# Design review: a helical minibinder against a DUF2190 family protein

The binder covers a β-sheet face of the target, a DUF2190 family protein, together with an adjoining helix. The sheet offers a hydrophobic patch of isoleucine and leucine side chains, bordered by glutamine, asparagine and threonine, with an aspartate near one edge.

Target sequence: MSVRPTFTSGDVFTAANANILATSIVALNAQAGTAYTAALTDVGKLVNFTSSSAVVFTIPASGTVAFAVGDQINVYQSGSGQVTITPAATVTIRSAGSKLKTNAQYAVATCIKIATDEWIALGNLSA

Starting binder sequence: SMEDEFLEKRIEQYLQELEEALSKFMSENPSDDSEEGQRIRQALQAMIRNKRELLEVVRERMA

Predicted complex (target, then binder):
């Protein structure tokens, strides 16, 4: 199973390839539980939280999960449970207005690592 | 710094990929009004908006 479509010289980008890419990005990691910690397999993708209960989404320390600077993870709330983007010990998540909770069902937020134990979060978030 | 330039390039690459995927999805599925299709389109649009905002933030750090 490929995480993204592979294109070679002469390949034609088709509607099927576009639909596979779009569907892969949005539906790739559905999480029904109330707690989840970001993993390397989430990089560049979307974590889809389907729970009807409040969810804790944790950004781990660099010593626990070695994300590279520039790695991005997208948060999607498809269920009715509000998702809180939560730093692990030693982690700083920078967000304008200290907004780290999804602000509605179907909210999308993006987290990016900018330095060791330092991330930015933004998108459809509230305090 | 080189880290800020690296961040800018990474964000631009993700943004280009997302914009291309959305463009192809919309042009090849103009009558797809299913709930799933609408959710995919809306999520892609939101991710694109977020990446554009991130790009602005990183560029301000470089200024």
């Amino acid at each position: 199973m490929s995480v993204r479509p592979t294109f070679t010289s002469g390949d034609v980008f088709t509607a099927a390839n576009a639909n596979i890419l779009a569907t892969s990005i949005v539906a790739l990691n559905a999480q029904a539980g109330t707690a989840y910690t970001a993993a390397l397999t989430d990089v560049g993708k979307l974590v889809n939280f389907t729970s009807s209960s409040a969810v804790v989404f944790t950004i781990p320390a660099s010593g626990t999960v070695a994300f590279a600077v520039g790695d991005q993870i997208n948060v999607y709330q498809s269920g009715s449970g509000q998702v809180t983007i939560t730093p692990a010990a030693t982690v700083t998540i920078r967000s304008a207005g200290s907004k780290l909770k999804t602000n509605a069902q179907y909210a999308v937020a993006t987290c990016i690592k900018i330095a060791t134990d330092e991330w930015i979060a933004l998108g459809n978030l509230s305090a | 710094s080189m880290e800020d330039e690296f961040l800018e390039k990474r964000i631009e690459q993700y943004l280009q990929e997302l914009e291309e995927a959305l463009s192809k999805f919309m042009s090849e599925n103009p009558s797809d009004d299913s709930e799933e299709g609408q959710r995919i389109r809306q999520a892609l649009q939101a991710m694109i908006r977020n990446k554009r905002e991130l790009l602005e933030v990183v560029r301000e750090r470089m200024a």

The structures and binding changes described here are computational predictions, not experimental observations.

The starting design has 63 residues and meets the target with two helices. On the first, binder Leu7 and Ile11 rest against target Ile114 and Ile112, and binder Arg10 forms a salt bridge with target Asp71. On the second, binder Asn50 and Lys51 hydrogen-bond to the sheet, while binder Leu54 covers the hydrophobic patch. Each mutant is made from, and compared with, the current lead, which is initially this design. All mutations are in the binder.

## 1. Tyrosine 14 to phenylalanine

Changing tyrosine 14 to phenylalanine is predicted to be strongly deleterious. The tyrosine, on the first helix, lies against target Gly44 and Gln72, whereas the mutant cannot be placed reliably on the target. Only a hydroxyl is removed, so a bulky ring with no polar tip may suit this site poorly, although there are no new contacts to confirm that. The starting design remains the current lead.

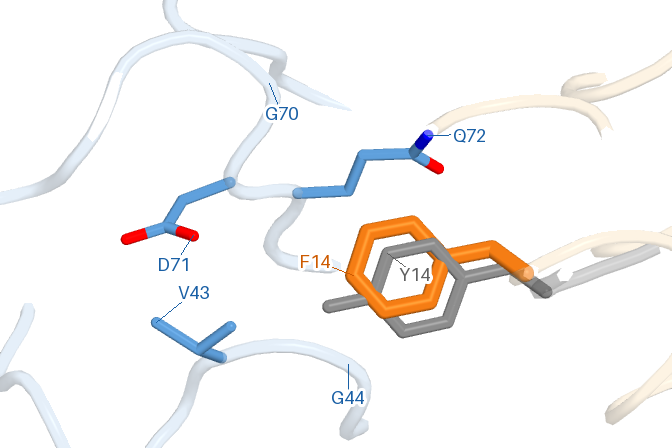
Tyrosine 14 to phenylalanine, with the old side chain in gray, the new one in orange, and target residues including Gly44, Gly70 and Gln72 in blue. Throughout, dashed lines are the polar contacts of just the one model drawn; the text follows the consensus of the predictions, so the two can differ.

## 2. Alanine 43 to isoleucine

The mutation of alanine 43 to isoleucine is predicted to be beneficial. On the second helix, the alanine touches target Val26, while the larger isoleucine meets target Tyr76, as binder Arg39 now does too. Covering the aromatic ring with a branched hydrocarbon probably outweighs the losses elsewhere, which include the hydrogen bond from binder Arg39 to target Tyr106. This mutant becomes the current lead.

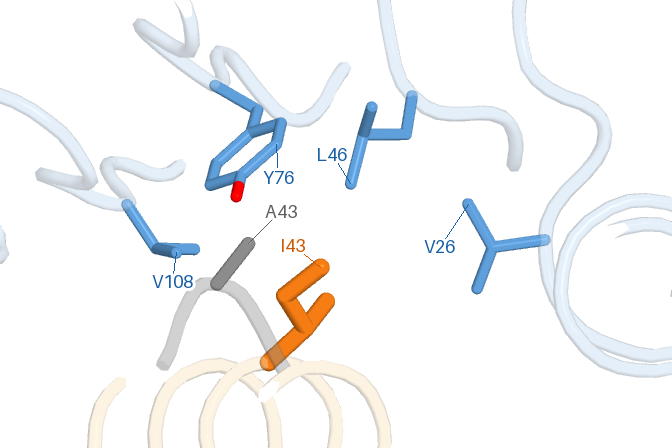
Alanine 43 to isoleucine, with target Val26, Leu46, Tyr76 and Val108.

## 3. Tyrosine 14 to alanine

For tyrosine 14 to alanine, the predicted effect is beneficial. In the current lead, the tyrosine hydrogen-bonds to the backbone of target Gly70 and leans on target Gln72, which alanine only grazes. The binder shifts, and its Leu54 gains contact with target Thr110 as its Lys51 loses a hydrogen bond to that residue.

One reading that also fits phenylalanine is that a ring here is worth its bulk only if it can hydrogen-bond, and that removing it lets the binder settle differently. The two mutations are made in different backgrounds, however. Ala14 is carried forward.

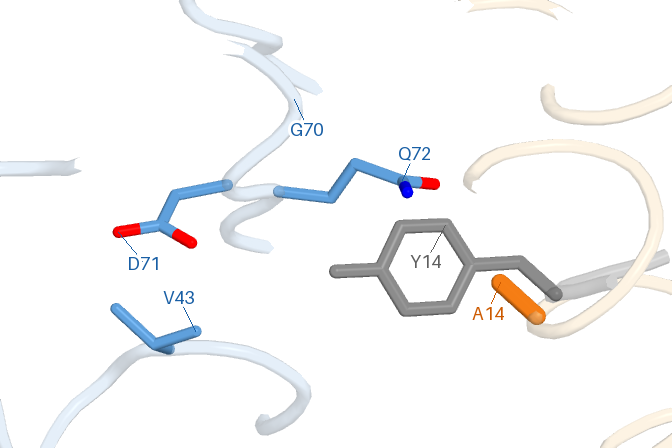
Tyrosine 14 to alanine, beside target Val43, Gly70, Asp71 and Gln72.

## 4. Methionine 47 to leucine

Methionine 47 to leucine is predicted to be neutral. Both side chains reach from the second helix to target Asn74, and leucine adds target Val108. As the binder shifts, its Leu44 gains target Leu21, but its Lys51 and Leu54 lose packing against target Gln72 and Thr110. The gains and losses appear to cancel, and Met47 stays.

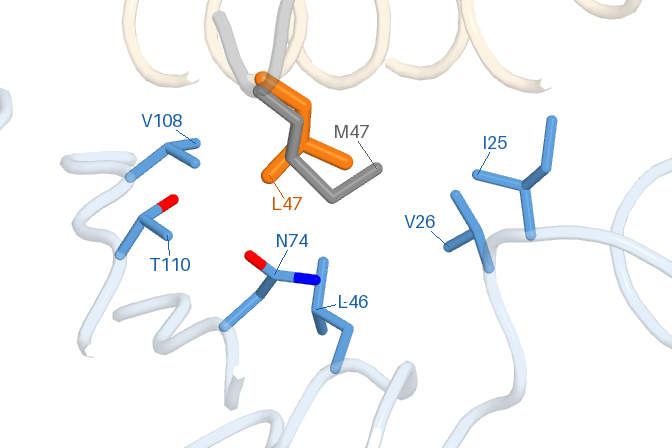
Methionine 47 to leucine, near target Asn74, Val108 and Thr110.

## 5. Methionine 47 to tyrosine

A strongly deleterious effect is predicted for methionine 47 to tyrosine. Methionine sits against target Asn74, but with tyrosine no dependable bound arrangement emerges. Since leucine is tolerated, the site may accept a medium aliphatic chain yet lack room for a rigid, polar-tipped ring. The mutation is dropped.

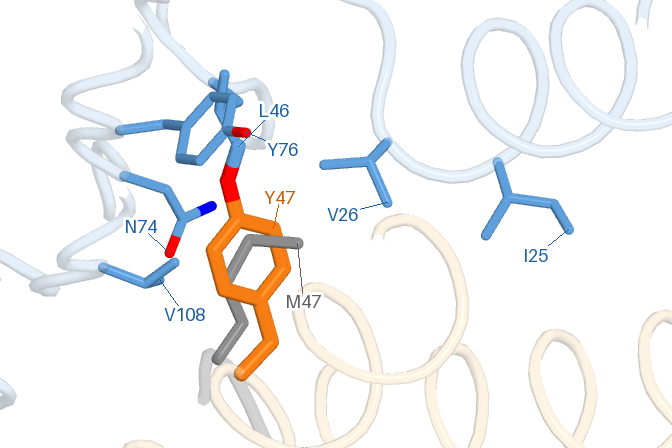
Methionine 47 to tyrosine, among target Ile25, Leu46, Asn74 and Tyr76.

## 6. Glutamine 42 to histidine

Changing glutamine 42 to histidine has a neutral predicted effect. The glutamine, on the second helix, has no lasting partner, whereas histidine hydrogen-bonds to the backbone of target Tyr106. Meanwhile, binder Ile40 loses contact with target Ala22. That loss may offset the new bond, or the bond may be worth little in competition with water. The current lead is unchanged.

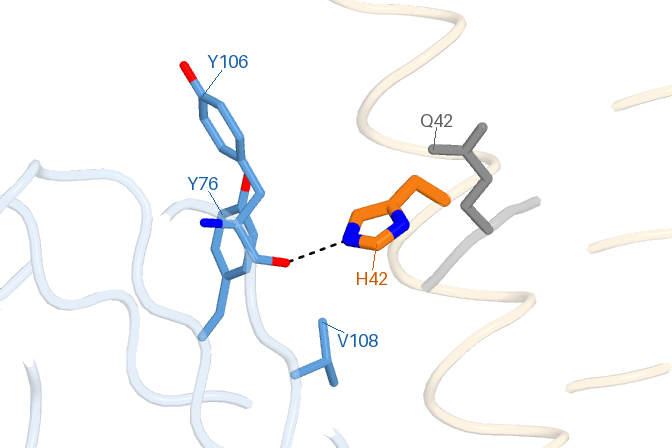
Glutamine 42 to histidine, with target Tyr76, Tyr106 and Val108.

## 7. Glutamate 28 to tyrosine

Glutamate 28 to tyrosine is also predicted to be neutral. At the end of the first helix, glutamate only brushes target Thr14 and Ala15, while tyrosine rests more fully on that threonine. Such a peripheral contact probably buries too little surface to matter, and Glu28 is retained.

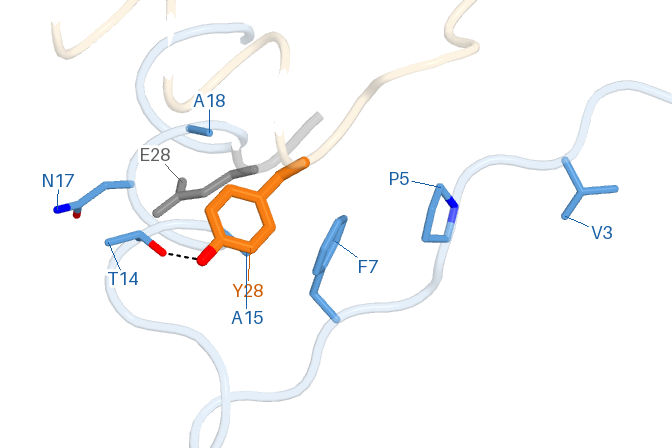
Glutamate 28 to tyrosine, near target Thr14, Ala15 and Ala18.

## 8. Isoleucine 40 to leucine

The prediction for isoleucine 40 to leucine is neutral. Isoleucine, early in the second helix, contacts Ala22 on the target's helix. With leucine, the binder moves and this position has no consistent partner, which suggests that the original contact contributes little. The current lead keeps Ile40.

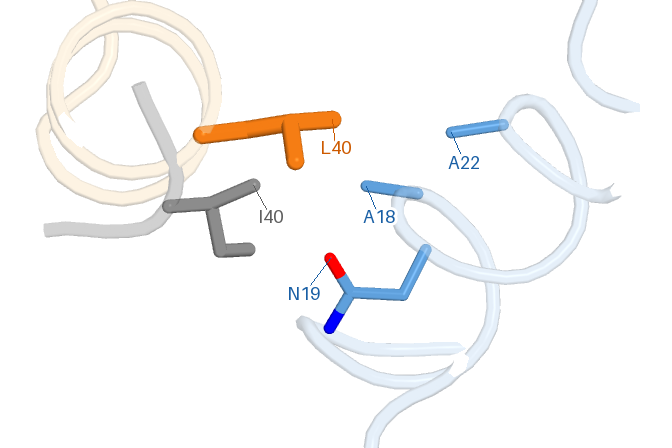
Isoleucine 40 to leucine, with target Ala18, Asn19 and Ala22.

## 9. Arginine 10 to threonine

Mutating arginine 10 to threonine is predicted to be severely deleterious. The arginine forms a salt bridge with target Asp71, lies along target Gly70, and makes hydrogen bonds involving backbone atoms with target Val69 and Gln72. Threonine keeps only the glycine contact. A short, uncharged side chain seems unable to replace this polar network, and its β-branching may also suit the helix less well. Arg10 stays.

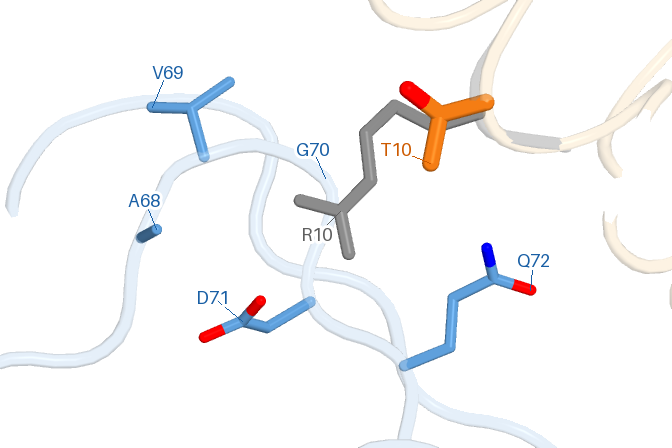
Arginine 10 to threonine, beside target Val69, Gly70, Asp71 and Gln72.

## 10. Phenylalanine 25 to tyrosine

Phenylalanine 25 to tyrosine comes out neutral in the prediction. Late in the first helix, phenylalanine touches target Ala18, while tyrosine holds no persistent contact. Elsewhere, binder Arg10 gains a salt bridge with target Asp11. Either this compensates or the ring's contact is of minor value. The mutation is not kept.

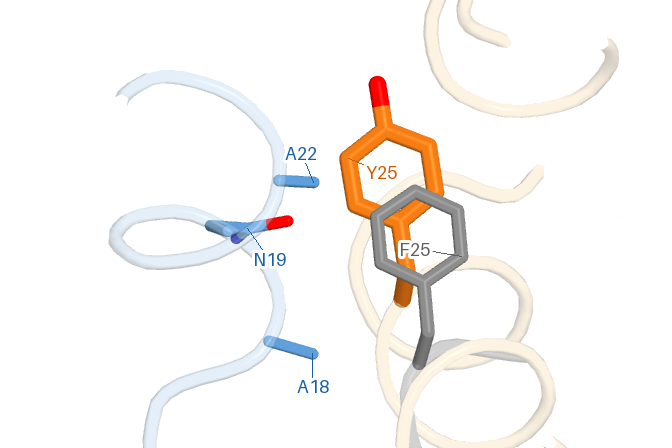
Phenylalanine 25 to tyrosine, with target Ala18, Asn19 and Ala22.

## 11. Leucine 54 to valine

Shortening leucine 54 to valine is predicted to be strongly deleterious. Leucine spans target Thr110, Ile112, Ile120 and Leu122. Valine reaches only target Ile112 and Leu122, and the binder shifts. Reduced coverage of the patch, with nothing gained elsewhere, may be responsible, as may valine's weaker preference for helices. Leu54 is retained.

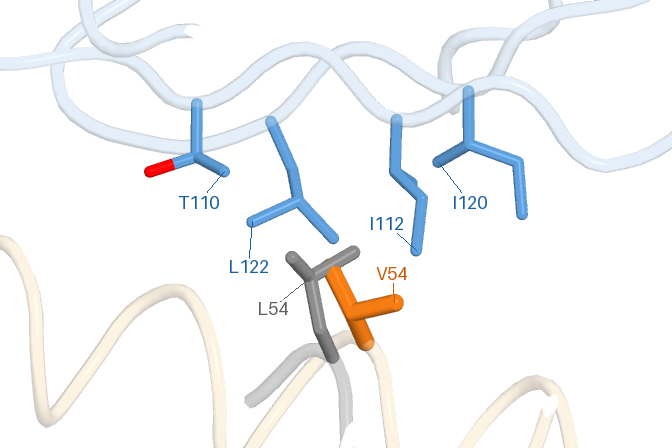
Leucine 54 to valine, with target Thr110, Ile112, Ile120 and Leu122.

## 12. Mutations at positions 39, 46, 50 and 61

Together, arginine 39 to glutamine, alanine 46 to methionine, asparagine 50 to aspartate and arginine 61 to lysine are predicted to be strongly deleterious. Binder Gln39 only skims target Tyr76 and Tyr106, against which the arginine lies. Binder Met46 keeps the contact with target Val108, and position 61 remains marginal.

Binder Asp50 still touches target Thr110 and Leu122, but loses the asparagine's hydrogen bonds to target Thr110 and the backbone of target Val108. A charged aspartate cannot donate hydrogen bonds as an amide does, making it a plausible cause, though its effect is not isolated. None of these mutations is kept.

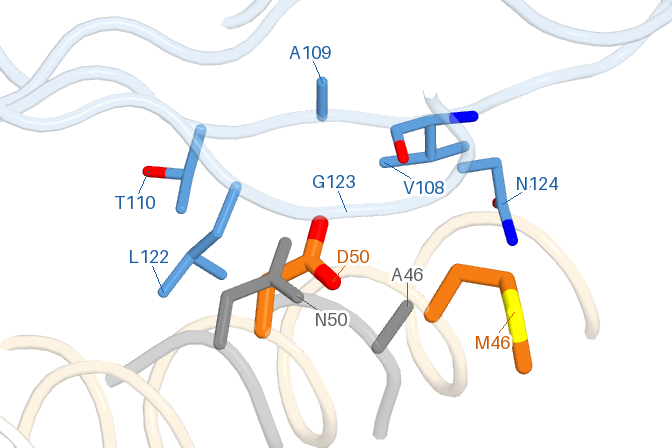
Asparagine 50 to aspartate and alanine 46 to methionine, near target Val108, Thr110 and Leu122.

## 13. Mutations at positions 6, 11, 24 and 25

Combining phenylalanine 6 to tyrosine, isoleucine 11 to valine, lysine 24 to alanine and phenylalanine 25 to tryptophan is predicted to be neutral. Binder positions 6 and 11 loosen their hold on target Val69 and Ile112. Farther along the first helix, Ala24 meets target Phe13 and Ala18, where lysine has no regular partner, and the ring at position 25 moves from target Ala18 to Ala22. Gains around the target's helix may balance weaker packing on its sheet. The current lead stands.

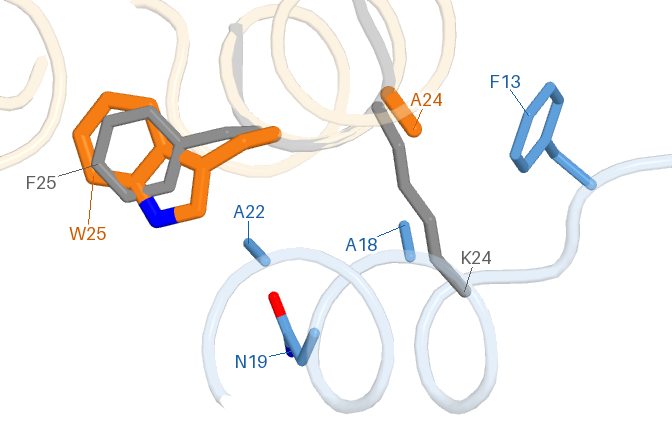
Phenylalanine 25 to tryptophan and lysine 24 to alanine, with the old binder overlaid on the new pose beside target Phe13, Ala18, Asn19 and Ala22.

## 14. Mutations at positions 10, 29, 40 and 50

The mutant carrying arginine 10 to tyrosine, asparagine 29 to methionine, isoleucine 40 to leucine and asparagine 50 to tyrosine is predicted to be severely deleterious. Its placement is too uncertain to give contacts. Leucine at position 40 is neutral alone, and binder Asn29, in the connecting loop, hardly reaches the target. Suspicion therefore falls on replacing the polar networks of binder Arg10 and Asn50 with bulky rings, but the effects cannot be separated. The mutant is set aside.

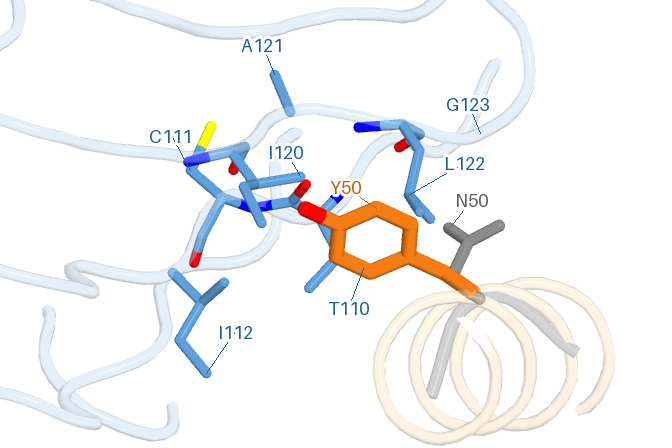
Asparagine 50 to tyrosine, with the mutant overlaid on the earlier design's pose near target Thr110, Ile120 and Leu122.

## 15. Mutations at positions 7, 39, 46 and 61

A deleterious effect is predicted for leucine 7 to isoleucine, arginine 39 to histidine, alanine 46 to lysine and arginine 61 to tyrosine in combination. Binder Ile7 preserves contact with target Val69 and Ile114, while binder His39 keeps target Tyr106 but loses Tyr76. Binder Lys46 adds a hydrogen bond to the backbone of target Tyr106. Binder Tyr61 lies against target Arg94 and Ile114 and hydrogen-bonds to target Glu118. These changes, mostly gains, do not explain the outcome. The current lead is unchanged.

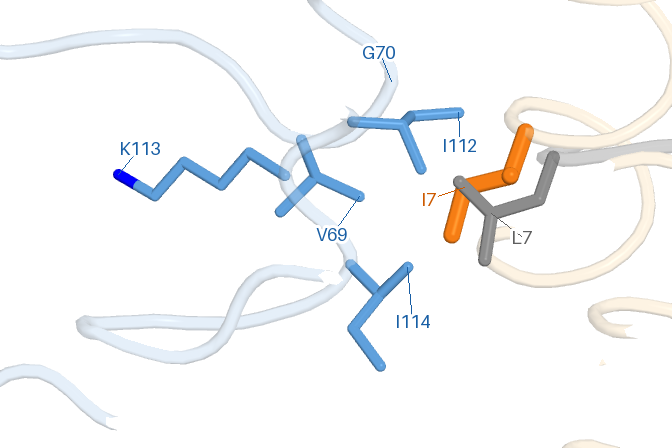
Leucine 7 to isoleucine, with target Val69, Ile112 and Ile114.

## 16. Leucine 7 to phenylalanine

Enlarging leucine 7 to phenylalanine is predicted to be strongly deleterious. Leucine touches target Val69 and Ile114. The ring keeps target Ile114 and adds Gly70 and Ile112, but both it and binder Phe6 lose target Val69. It is probably too bulky for the start of the first helix to sit as before, and the mutation is dropped.

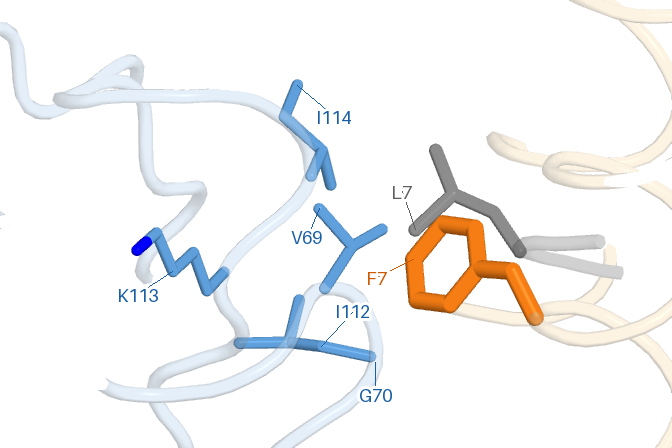
Leucine 7 to phenylalanine, among target Val69, Gly70, Ile112 and Ile114.

## 17. Mutations at positions 7, 42, 46 and 51

Leucine 7 to valine, glutamine 42 to histidine, alanine 46 to valine and lysine 51 to glutamine are jointly predicted to be beneficial. Binder Val7 keeps target Ile114 but releases Val69, and binder His42 again bonds to the backbone of target Tyr106. Binder Val46 presents a larger hydrophobic group to target Val108, while binder Gln51 preserves the hydrogen bond to target Gln72 without a charge. Elsewhere, binder Asn29 gains a hydrogen bond to target Asn19, and binder Arg61 approaches the similarly charged target Arg94.

Better packing or a lower cost of shedding water could explain the gain. No single mutation can be credited, and His42 alone is neutral. All four enter the current lead.

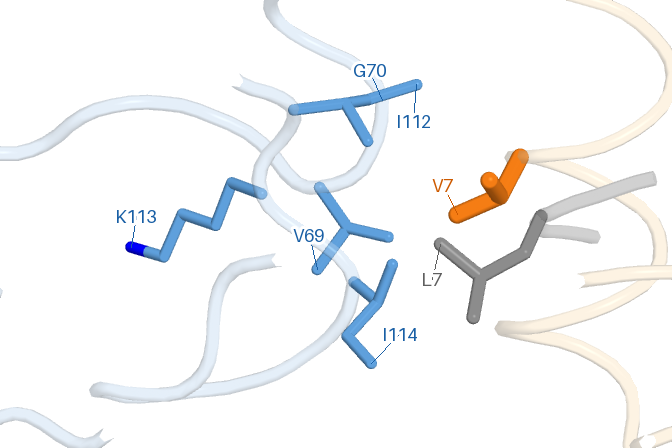
Leucine 7 to valine, beside target Val69, Ile112 and Ile114.

## 18. Mutations at positions 10, 13, 25 and 54

For arginine 10 to lysine, glutamine 13 to alanine, phenylalanine 25 to valine and leucine 54 to alanine together, the prediction is neutral. Binder Lys10 stays against target Gly70 but loses the salt bridge to target Asp71. Binder position 13 remains without a partner, and position 25 trades target Asn19 for Ala18. Binder Ala54 retains only target Leu122, while binder Val57 and Arg61 gain target Ile120 and Ile114.

These neighbors may partly compensate, and alanine suits a helix better than valine does. Still, given mutants 9 and 11, the contacts do not fully explain this tolerance. The mutations are not adopted.

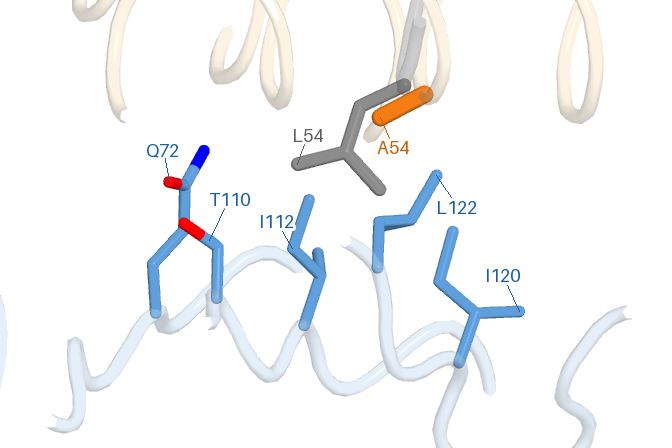
Leucine 54 to alanine, with target Thr110, Ile112, Ile120 and Leu122.

## The best design and what the target favors

Mutant 17 is the best design overall and is predicted to bind far better than the start, with a confidently modelled interface. It differs from the start by Val7, Ala14, His42, Ile43, Val46 and Gln51.

Final binder sequence: SMEDEFVEKRIEQALQELEEALSKFMSENPSDDSEEGQRIRHILQVMIRNQRELLEVVRERMA

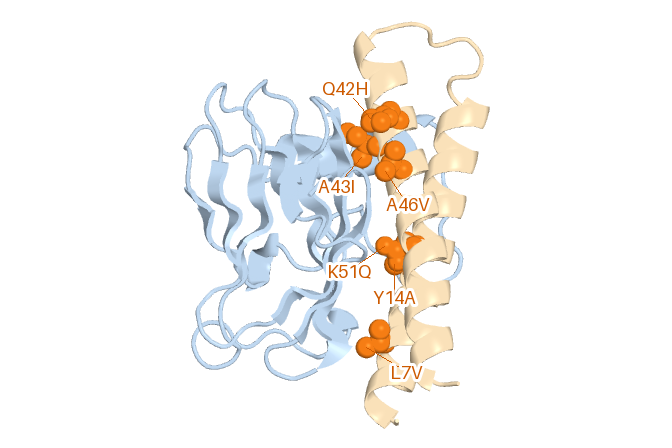
The final complex, with the target in pale blue, the binder in pale orange, and side chains that differ from the start as orange spheres.

The predictions favor aliphatic side chains of suitable size against the target's sheet: isoleucine at binder position 43 against target Tyr76, methionine or leucine at 47, and leucine at 54 over the hydrophobic patch. They also favor a small alanine at 14. Valines at 7 and 46, histidine at 42 and glutamine at 51 are supported only as a group.

The favored polar anchors are binder Arg10 beside target Asp71 and, on less direct evidence, binder Asn50 bonding to target Val108 and Thr110. Binder Arg10 and Leu54 are sensible defaults, although one combination replaces both without predicted cost. Binder positions 25, 28 and 40, which face the target's helix, tolerate the single mutations tried but gain nothing from them.

The predictions disfavor phenylalanine at binder position 7 or 14, tyrosine at 47, threonine at 10 and valine at 54. On this surface, they reward side chains that match the local space and polarity more reliably than those that simply add contacts.